Side-chain replacements in a minibinder for a Dreissena polymorpha B box protein

Target, a B box-type domain-containing protein from Dreissena polymorpha (possibly one domain of it): MEDLLLKCDVHNNKILKMFCQDHSQLCCSDCVLLNHRQCTNLALISDSVKKVSVNRHQLSTKIKTVLTKLNKCKITQEAGIQSVDGSYAEKQQEIREMRKKLNAALDKLENTTLKDLDEIRNALKISLKKDVDNCSRLKDELHC

Starting design, a 66-residue minibinder: NEYEELLPIFLHLLEFFSELIIFVRRMRRRNPSEEIDDLIESAEDVYKDLKFFARIFKYKIIEEKQ

A model of the two together, with the target as the first chain:
Amino acid sequence: MEDLLLKCDVHNNKILKMFCQDHSQLCCSDCVLLNHRQCTNLALISDSVKKVSVNRHQLSTKIKTVLTKLNKCKITQEAGIQSVDGSYAEKQQEIREMRKKLNAALDKLENTTLKDLDEIRNALKISLKKDVDNCSRLKDELHC
Amino acid sequence: NEYEELLPIFLHLLEFFSELIIFVRRMRRRNPSEEIDDLIESAEDVYKDLKFFARIFKYKIIEEKQ
């Protein structure tokens, strides 16, 4: 499974190289030529991946929604049939545990994003200080 | 590396949702309903999101080793 992550689902043996910001989709070269010809916000994955954010609330909410719908299906089955497959309860418990793990992992990712923003801010401050120092050096060199 | 910690979690979630989708599709064959169709759609949406992020994490891991 992990080995297949970098391969296109649509075009056999093609490697994902591009990201379409218009459709939020990872694309191989054939995807770009055939399915995304009119898209204007195509970039290399390496250039785009820093801008891709994980909305942890949205993903966690979608998983909770699946749990709610699974429970609703269990209730409907119980009302229409005298017995229900006990694996519903096991799947519900597994989803609760995985949502908990996912939330913890997404908190770590959010902290990394905040650190990246701090690094950008610090790099800008360093660049501005260098510009100020250069202005001071050039002023001193004028000997006036 | 945080992506090296995240990727195994997302791969496990992908396996789980793959199995869940198979299970619910089997249930739909026995007792079709709008509720089961809605559940399948929601589970497939989660699966697509998980796959997308697992791909991003894999790419970041490979990029950082180079």
């Amino acid at each position: 499974m992990e080995d297949l992550l970098l391969k296109c689902d649509v075009h056999n043996n093609k490697i994902l190289k591009m990201f379409c910001q218009d459709h939020s989709q990872l694309c191989c070269s054939d995807c770009v030529l055939l399915n995304h010809r009119q898209c204007t916000n195509l970039a290399l994955i390496s250039d785009s991946v820093k801008k891709v954010s994980v909305n942890r609330h949205q993903l966690s909410t979608k998983i909770k929604t699946v749990l709610t719908k699974l429970n609703k299906c269990k209730i409907t089955q119980e009302a229409g049939i005298q017995s229900v497959d006990g694996s519903y309860a096991e799947k519900q418990q597994e989803i609760r545990e995985m949502r908990k793990k996912l939330n913890a992992a997404l908190d770590k990712l959010e902290n990394t994003t905040l650190k990246d923003l701090d690094e950008i801010r610090n790099a800008l401050k360093i660049s501005l200080k260098k510009d100020v120092d250069n202005c001071s050096r050039l002023k001193d060199e004028l000997h006036c | 590396n945080e992506y090296e910690e995240l990727l195994p979690i997302f791969l496990h979630l992908l396996e789980f949702f793959s199995e869940l989708i198979i299970f619910v599709r089997r249930m739909r064959r026995r007792n079709p309903s709008e509720e089961i169709d809605d559940l399948i759609e929601s589970a497939e949406d989660v699966y697509k999101d998980l796959k997308f992020f697992a791909r991003i994490f894999k790419y970041k891991i490979i990029e950082e080793k180079q």

The site was largely helical, and the binder lay against it with two helices. The first covered hydrophobic target residues including Leu59, Ile63, Val66, Leu102 and Leu109. The second ran past target Lys69 and Lys62 to a patch formed by Leu5, Leu6, Phe19, Leu26 and Val49, with Asp9 nearby. All structures and binding outcomes described here came from computational prediction, and none was measured. Every replacement was made in the binder, starting from the best design so far.

The first variant, methionine 27 to arginine, came out ahead of the starting design in the prediction. Both side chains rested on target Tyr88, arginine having a long aliphatic stem that can stand in for methionine. Elsewhere, binder Phe17 reached target Ile95 and binder Lys60 hydrogen-bonded to the backbone of target Val49, while binder Glu35 lost its bond to target Thr76. The contact at position 27 did not itself explain the gain. Arg27 was carried forward.

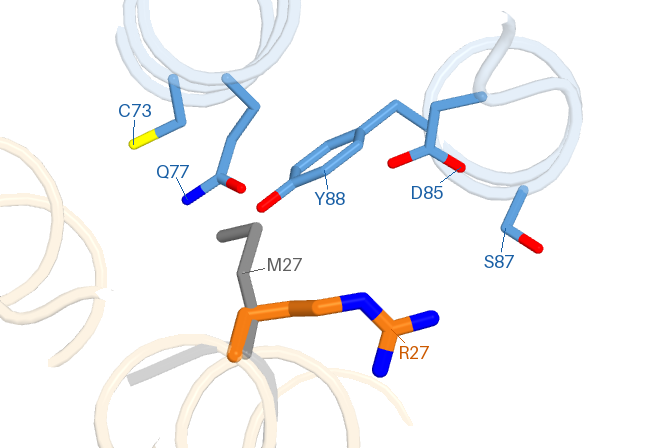
Methionine 27 to arginine near target Tyr88, with the old side chain in gray, the new one in orange and target residues in blue. Each close-up shows one of several predicted models, with close polar atoms joined by dashes; the description keeps to bonds found in a majority of the models.

Changing phenylalanine 16 to tyrosine, lysine 51 to aspartate and isoleucine 56 to lysine gave a variant that underperformed by a wide margin in silico. In the first helix, Tyr16 kept target Glu94 and Met98 but lost Lys91 and Ile95. In the second, Asp51 gave up the salt bridge to target Asp9, whose charge it now shared, and Lys56 kept target Val52 but lost Val49. Any of these could have contributed, and all three replacements were dropped.

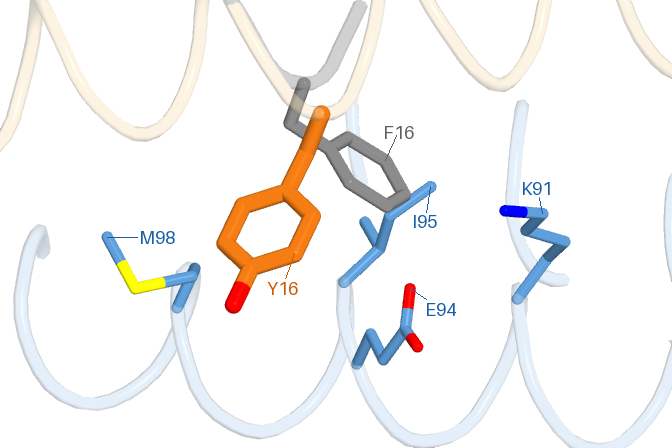
Phenylalanine 16 to tyrosine, with target Lys91, Glu94, Ile95 and Met98.

With leucine 7 to lysine, arginine 55 to glutamate and lysine 58 to tyrosine, the design came out behind in the prediction. Arg55, in the second helix, had paired with target Asp9, hydrogen-bonded to the backbone of target Leu5 and Lys7, and lain against Leu5, Leu16 and Leu26. Glu55 retained some packing and found the backbone of target Leu6, but could not pair with Asp9. Binder Lys7 gained a salt bridge to target Glu2, while Tyr58 lost one and added contact with target Leu5. The charge reversal at 55 was a plausible cause, though not isolated here.

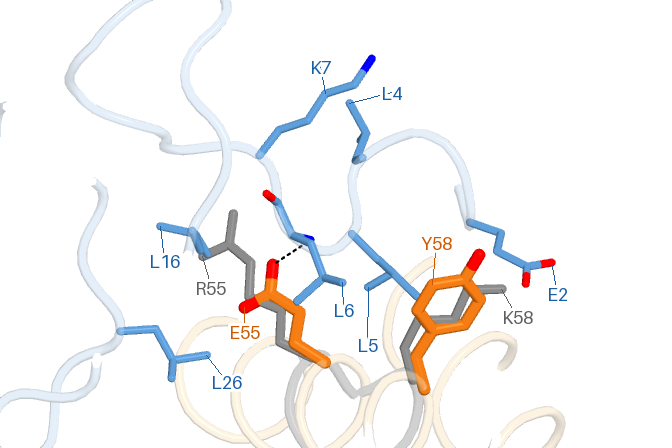
Arginine 55 to glutamate and lysine 58 to tyrosine, with target Glu2, Leu5, Leu6, Lys7, Leu16 and Leu26.

Glutamate 5 to aspartate left the predicted outcome about level. Glu5, near the start of the first helix, had formed a salt bridge with target Lys108, whereas the shorter aspartate made no lasting contact. That bridge apparently contributed little, and the replacement was not kept.

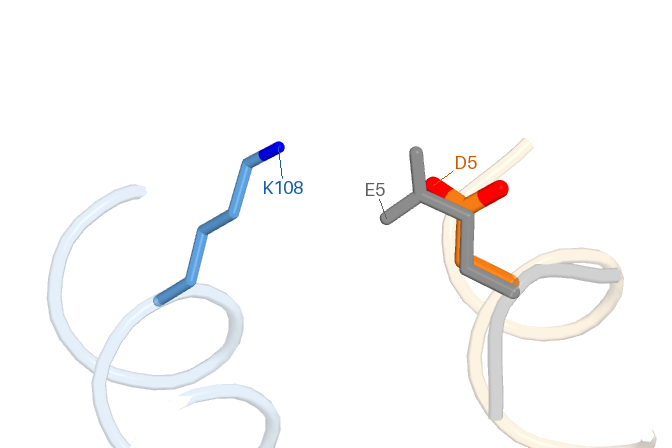
Glutamate 5 to aspartate, beside target Lys108.

Phenylalanine 17 to lysine came out far behind in the prediction. The ring had sat in the middle of the first helix against target Ile63, Val66 and Ile95. With lysine, the binder could not be placed reliably, so there were no new contacts to interpret. Burying a charge among these hydrophobic side chains, while removing the ring that covered them, was probably too costly.

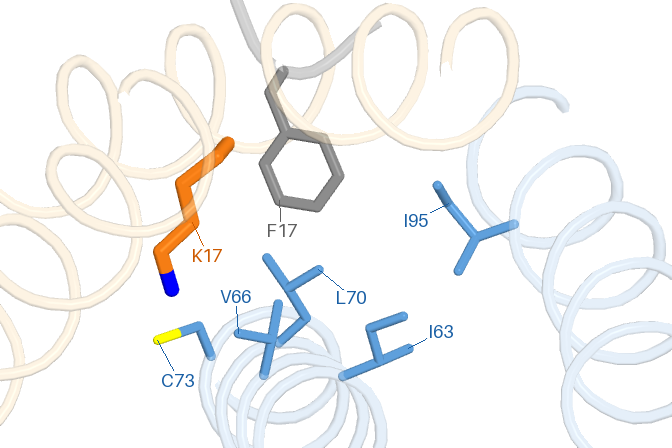
Phenylalanine 17 to lysine, among target Ile63, Val66, Leu70, Cys73 and Ile95.

In silico, glutamate 5 to methionine performed much like the best design so far. The uncharged methionine only grazed target Lys108, which again suggested that the salt bridge was dispensable. Glu5 stayed.

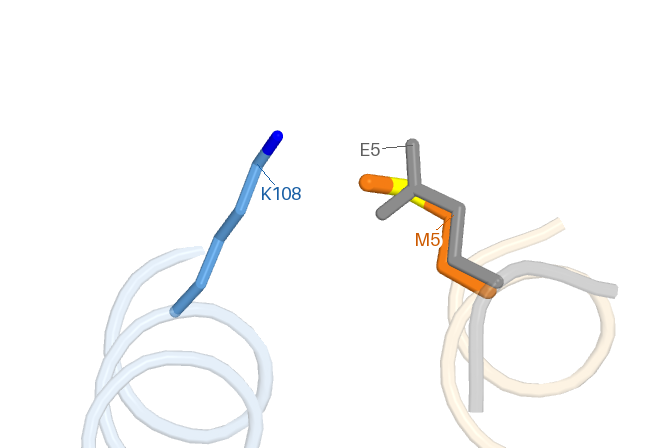
Glutamate 5 to methionine, beside target Lys108.

The variant with arginine 55 to tyrosine underperformed in silico. The ring packed broadly, on target Leu5, Leu6, Leu16, Leu26 and Ile45, and hydrogen-bonded to the backbone of Leu16. However, the salt bridge to target Asp9 and the backbone bonds to Leu5 and Lys7 were gone. Glutamate had lost the same interactions, suggesting that extra packing could not substitute for arginine's charge and hydrogen bond donors. Arg55 was retained.

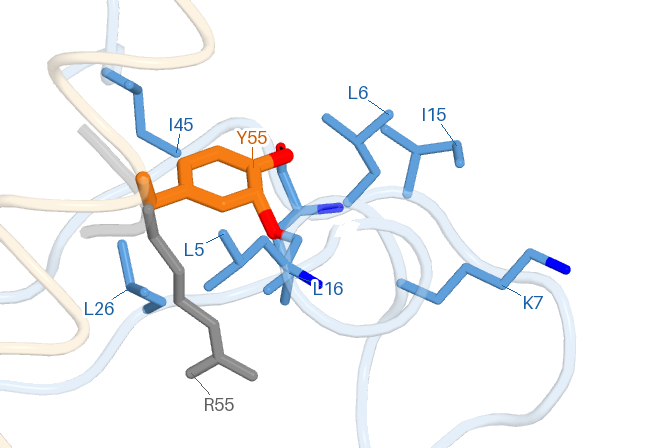
Arginine 55 to tyrosine, with target Leu5, Leu6, Lys7, Leu16, Leu26 and Ile45.

Aspartate 38 to asparagine made no appreciable difference in the prediction and was not adopted. Early in the second helix, the neutral amide still lay against target Lys69 but could not form the aspartate's salt bridge. Such pairs often add little where water competes for the charges, which may have applied here.

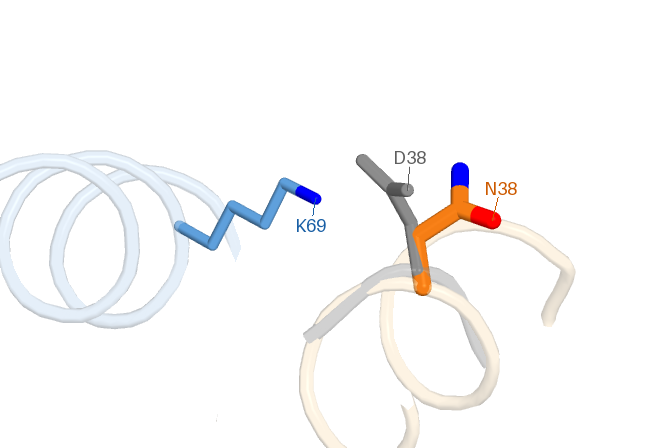
Aspartate 38 to asparagine, beside target Lys69.

Together, phenylalanine 10 to tyrosine, aspartate 49 to glutamate and phenylalanine 53 to tyrosine came out about even in the prediction. Tyr10 kept target Leu59 and exchanged Leu102 for Leu109. Glu49 preserved the salt bridge to target Lys62 and reached Leu59, while Tyr53 added target Val52 to its contact with Val54. The binder shifted, and its Glu2 and Tyr3 left target Leu109. Gains and losses may have cancelled, and the set was not kept.

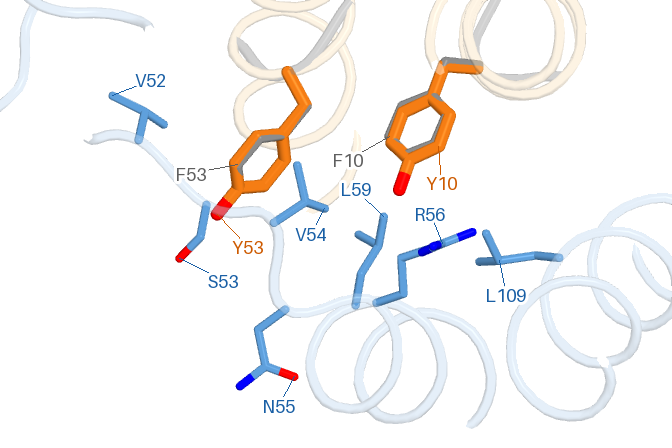
Phenylalanine 10 to tyrosine and phenylalanine 53 to tyrosine, with the old binder laid onto the new pose near target Val52, Val54, Leu59 and Leu109.

Phenylalanine 52 to glutamate came out behind the best design so far in the prediction. This second-helix ring had covered target Phe19, Leu26 and Val52. Glutamate kept only Leu26 of these and formed a salt bridge with target Lys51, while binder Phe53 and Phe57 left target Val54. The new charge pair apparently did not make up for the lost hydrophobic cover.

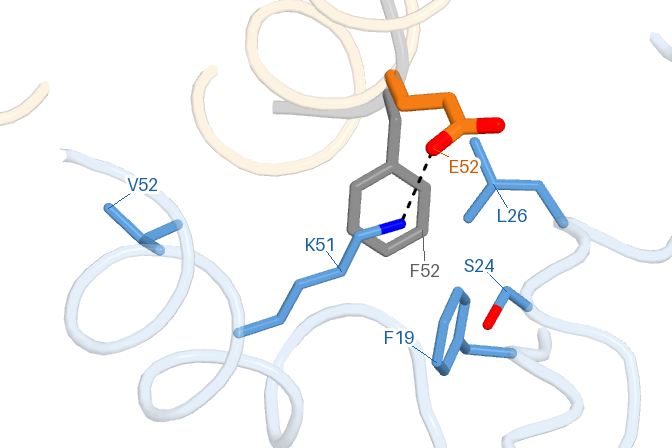
Phenylalanine 52 to glutamate, with target Phe19, Ser24, Leu26, Lys51 and Val52.

Asparagine 31 to lysine neither outperformed nor underperformed in silico. In the loop between the binder's helices, asparagine had only brushed target Gln77. The longer lysine lay against it and hydrogen-bonded to the backbone of target Thr76, but these peripheral contacts brought no evident benefit, and Asn31 stayed.

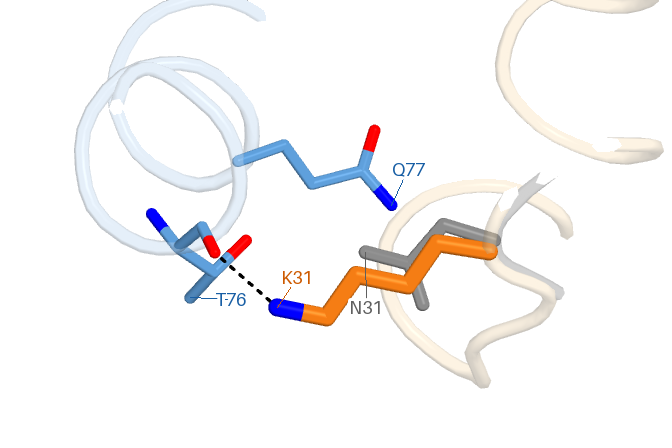
Asparagine 31 to lysine, near target Thr76 and Gln77.

The prediction was also essentially unchanged for serine 42 to tryptophan. Serine, in the second helix, had hydrogen-bonded to target Lys69. Tryptophan lost that bond but lay across target Thr65 and Lys69. The position seemed to have room for a large ring without rewarding it, and serine was kept.

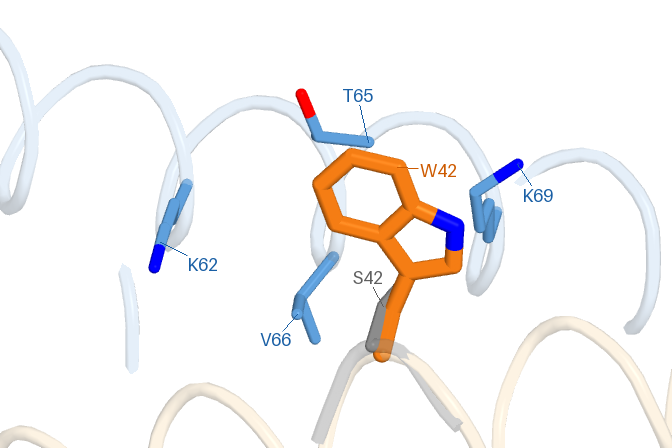
Serine 42 to tryptophan, with target Lys62, Thr65, Val66 and Lys69.

Aspartate 38 to serine finished level with the best design so far in silico. A hydrogen bond to target Lys69 took the place of the salt bridge. As with asparagine, the charge appeared unnecessary, but removing it offered no reason to switch.

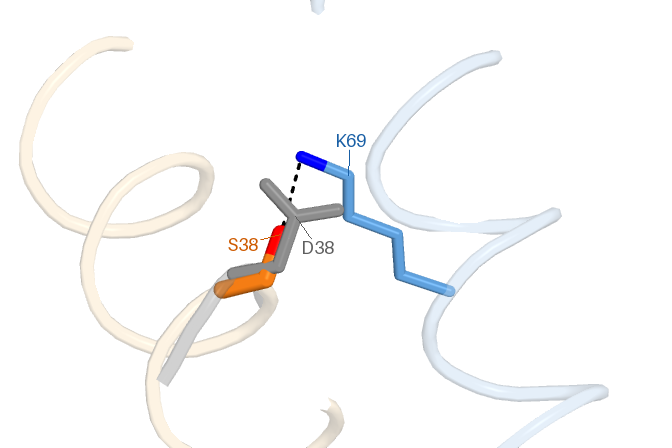
Aspartate 38 to serine, beside target Lys69.

Leucine 20 to isoleucine had little effect on the predicted outcome and was not carried forward. In the first helix, isoleucine kept target Lys91 and added Ile95, while neighbouring binder Phe16 lost both, along with target Glu94. The packing seemed to have been redistributed with no net gain.

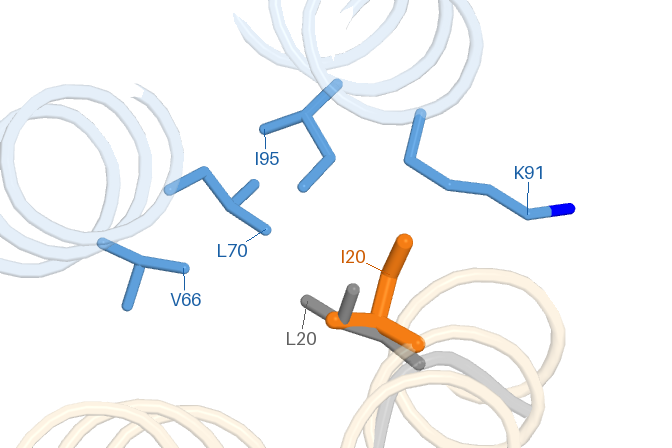
Leucine 20 to isoleucine, with target Val66, Leu70, Lys91 and Ile95.

Leucine 6 to glutamate outperformed the best design so far by a large margin in silico. Leucine, near the start of the first helix, had packed on target Ala105, Leu106 and Leu109. Glutamate instead formed a salt bridge with target Arg56, and the binder moved to a new pose. Binder Glu2 also paired with Arg56 as it and Tyr3 left target Leu109, while binder Phe23 and Arg27 met target Ile75. The gain may have come from the repositioning as much as from the charge pair. Glu6 was carried forward.

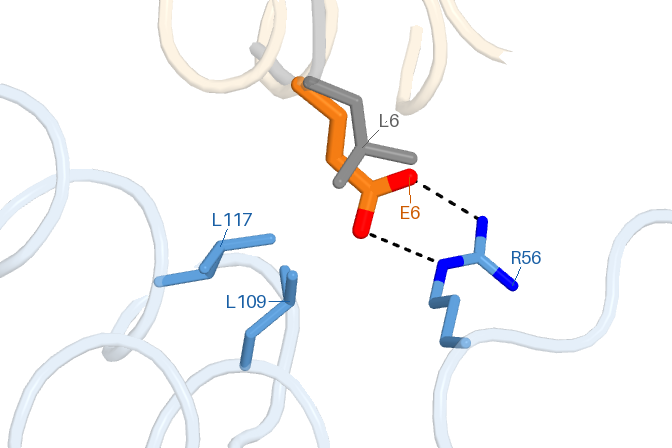
Leucine 6 to glutamate, with the old binder laid onto the new pose near target Arg56, Leu109 and Leu117.

Combining phenylalanine 10 to tyrosine, lysine 58 to phenylalanine and tyrosine 59 to phenylalanine gave a design that came out ahead in the prediction. Position 10 touched target Leu59 both before and after. Late in the second helix, Phe58 traded a salt bridge with target Glu2 for packing on target Leu5 and Leu6. Phe59, lacking the hydroxyl, lost a hydrogen bond to the backbone of target Leu16, but kept target Leu6, Ile45 and Val49 and added Leu26. Fuller cover of this hydrophobic patch was a plausible reason, although no single replacement could be credited. All three were kept.

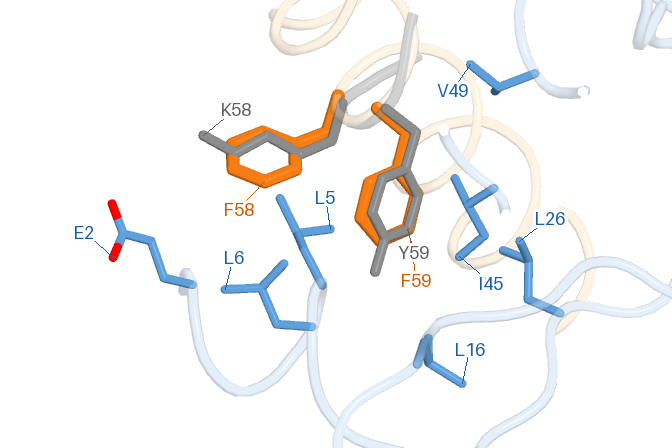
Tyrosine 59 to phenylalanine and lysine 58 to phenylalanine, with target Glu2, Leu5, Leu6, Leu16, Leu26, Ile45 and Val49.

Phenylalanine 23 to tyrosine produced no clear change in silico. By then this first-helix phenylalanine had no persistent target contact, whereas tyrosine reached target Ile75 and Ile95. Binder Glu2 also came close to the like-charged target Glu119, possibly offsetting the added packing. Phe23 stayed.

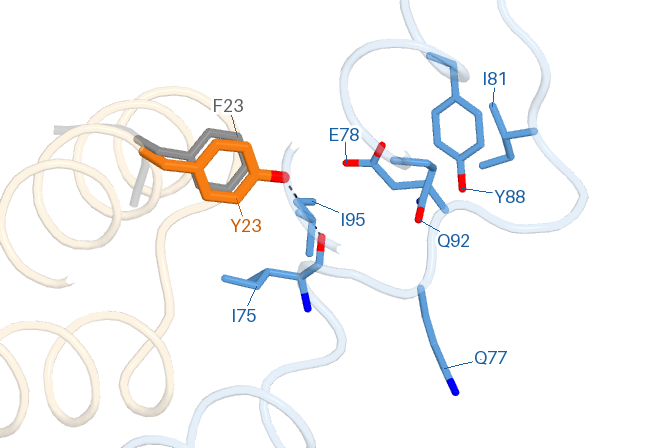
Phenylalanine 23 to tyrosine, with target Ile75, Tyr88, Gln92 and Ile95.

The best design overall carried Glu6, Tyr10, Arg27, Phe58 and Phe59. It came out far ahead of the starting design in the prediction, with a confidently modelled interface.

Final design: NEYEEELPIYLHLLEFFSELIIFVRRRRRRNPSEEIDDLIESAEDVYKDLKFFARIFFFKIIEEKQ

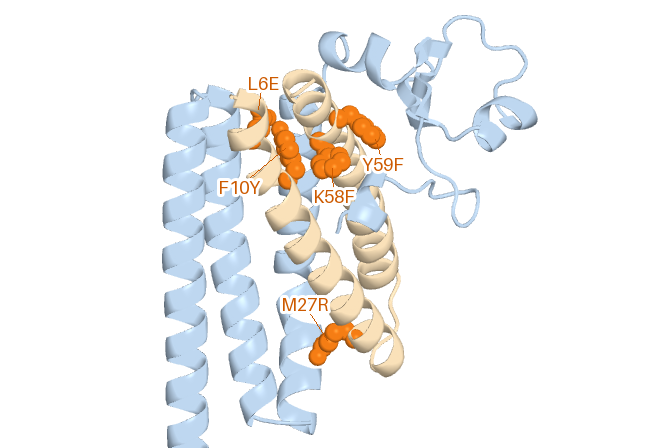
The whole final complex, with the target in pale blue, the binder in pale orange and side chains that differ from the start as orange spheres.

Taken together, the predictions favored hydrophobic packing supported by a few well-placed charges. On the binder's first helix, they favored phenylalanine at 17 against target Ile63 and Val66, and glutamate at 6 facing target Arg56. On the second, they favored phenylalanine at 52 over target Phe19 and Leu26, and arginine at 55 to engage target Asp9 and the nearby backbone. Arginine was preferred to methionine at 27, though it had no steady contact in the final model. Phenylalanines at 58 and 59, covering the patch around target Leu6, were favored as a group with Tyr10.

The predictions disfavored lysine at 17, glutamate at 52, and glutamate or tyrosine at 55. They also disfavored the combination of Tyr16, Asp51 and Lys56, which supported keeping Phe16, a lysine at 51 facing target Asp9, and a hydrophobic residue at 56. Binder positions 5, 20, 23, 31, 38 and 42 tolerated the replacements tried without predicted gain, so an added contact or a lost salt bridge was not by itself a guide to the outcome.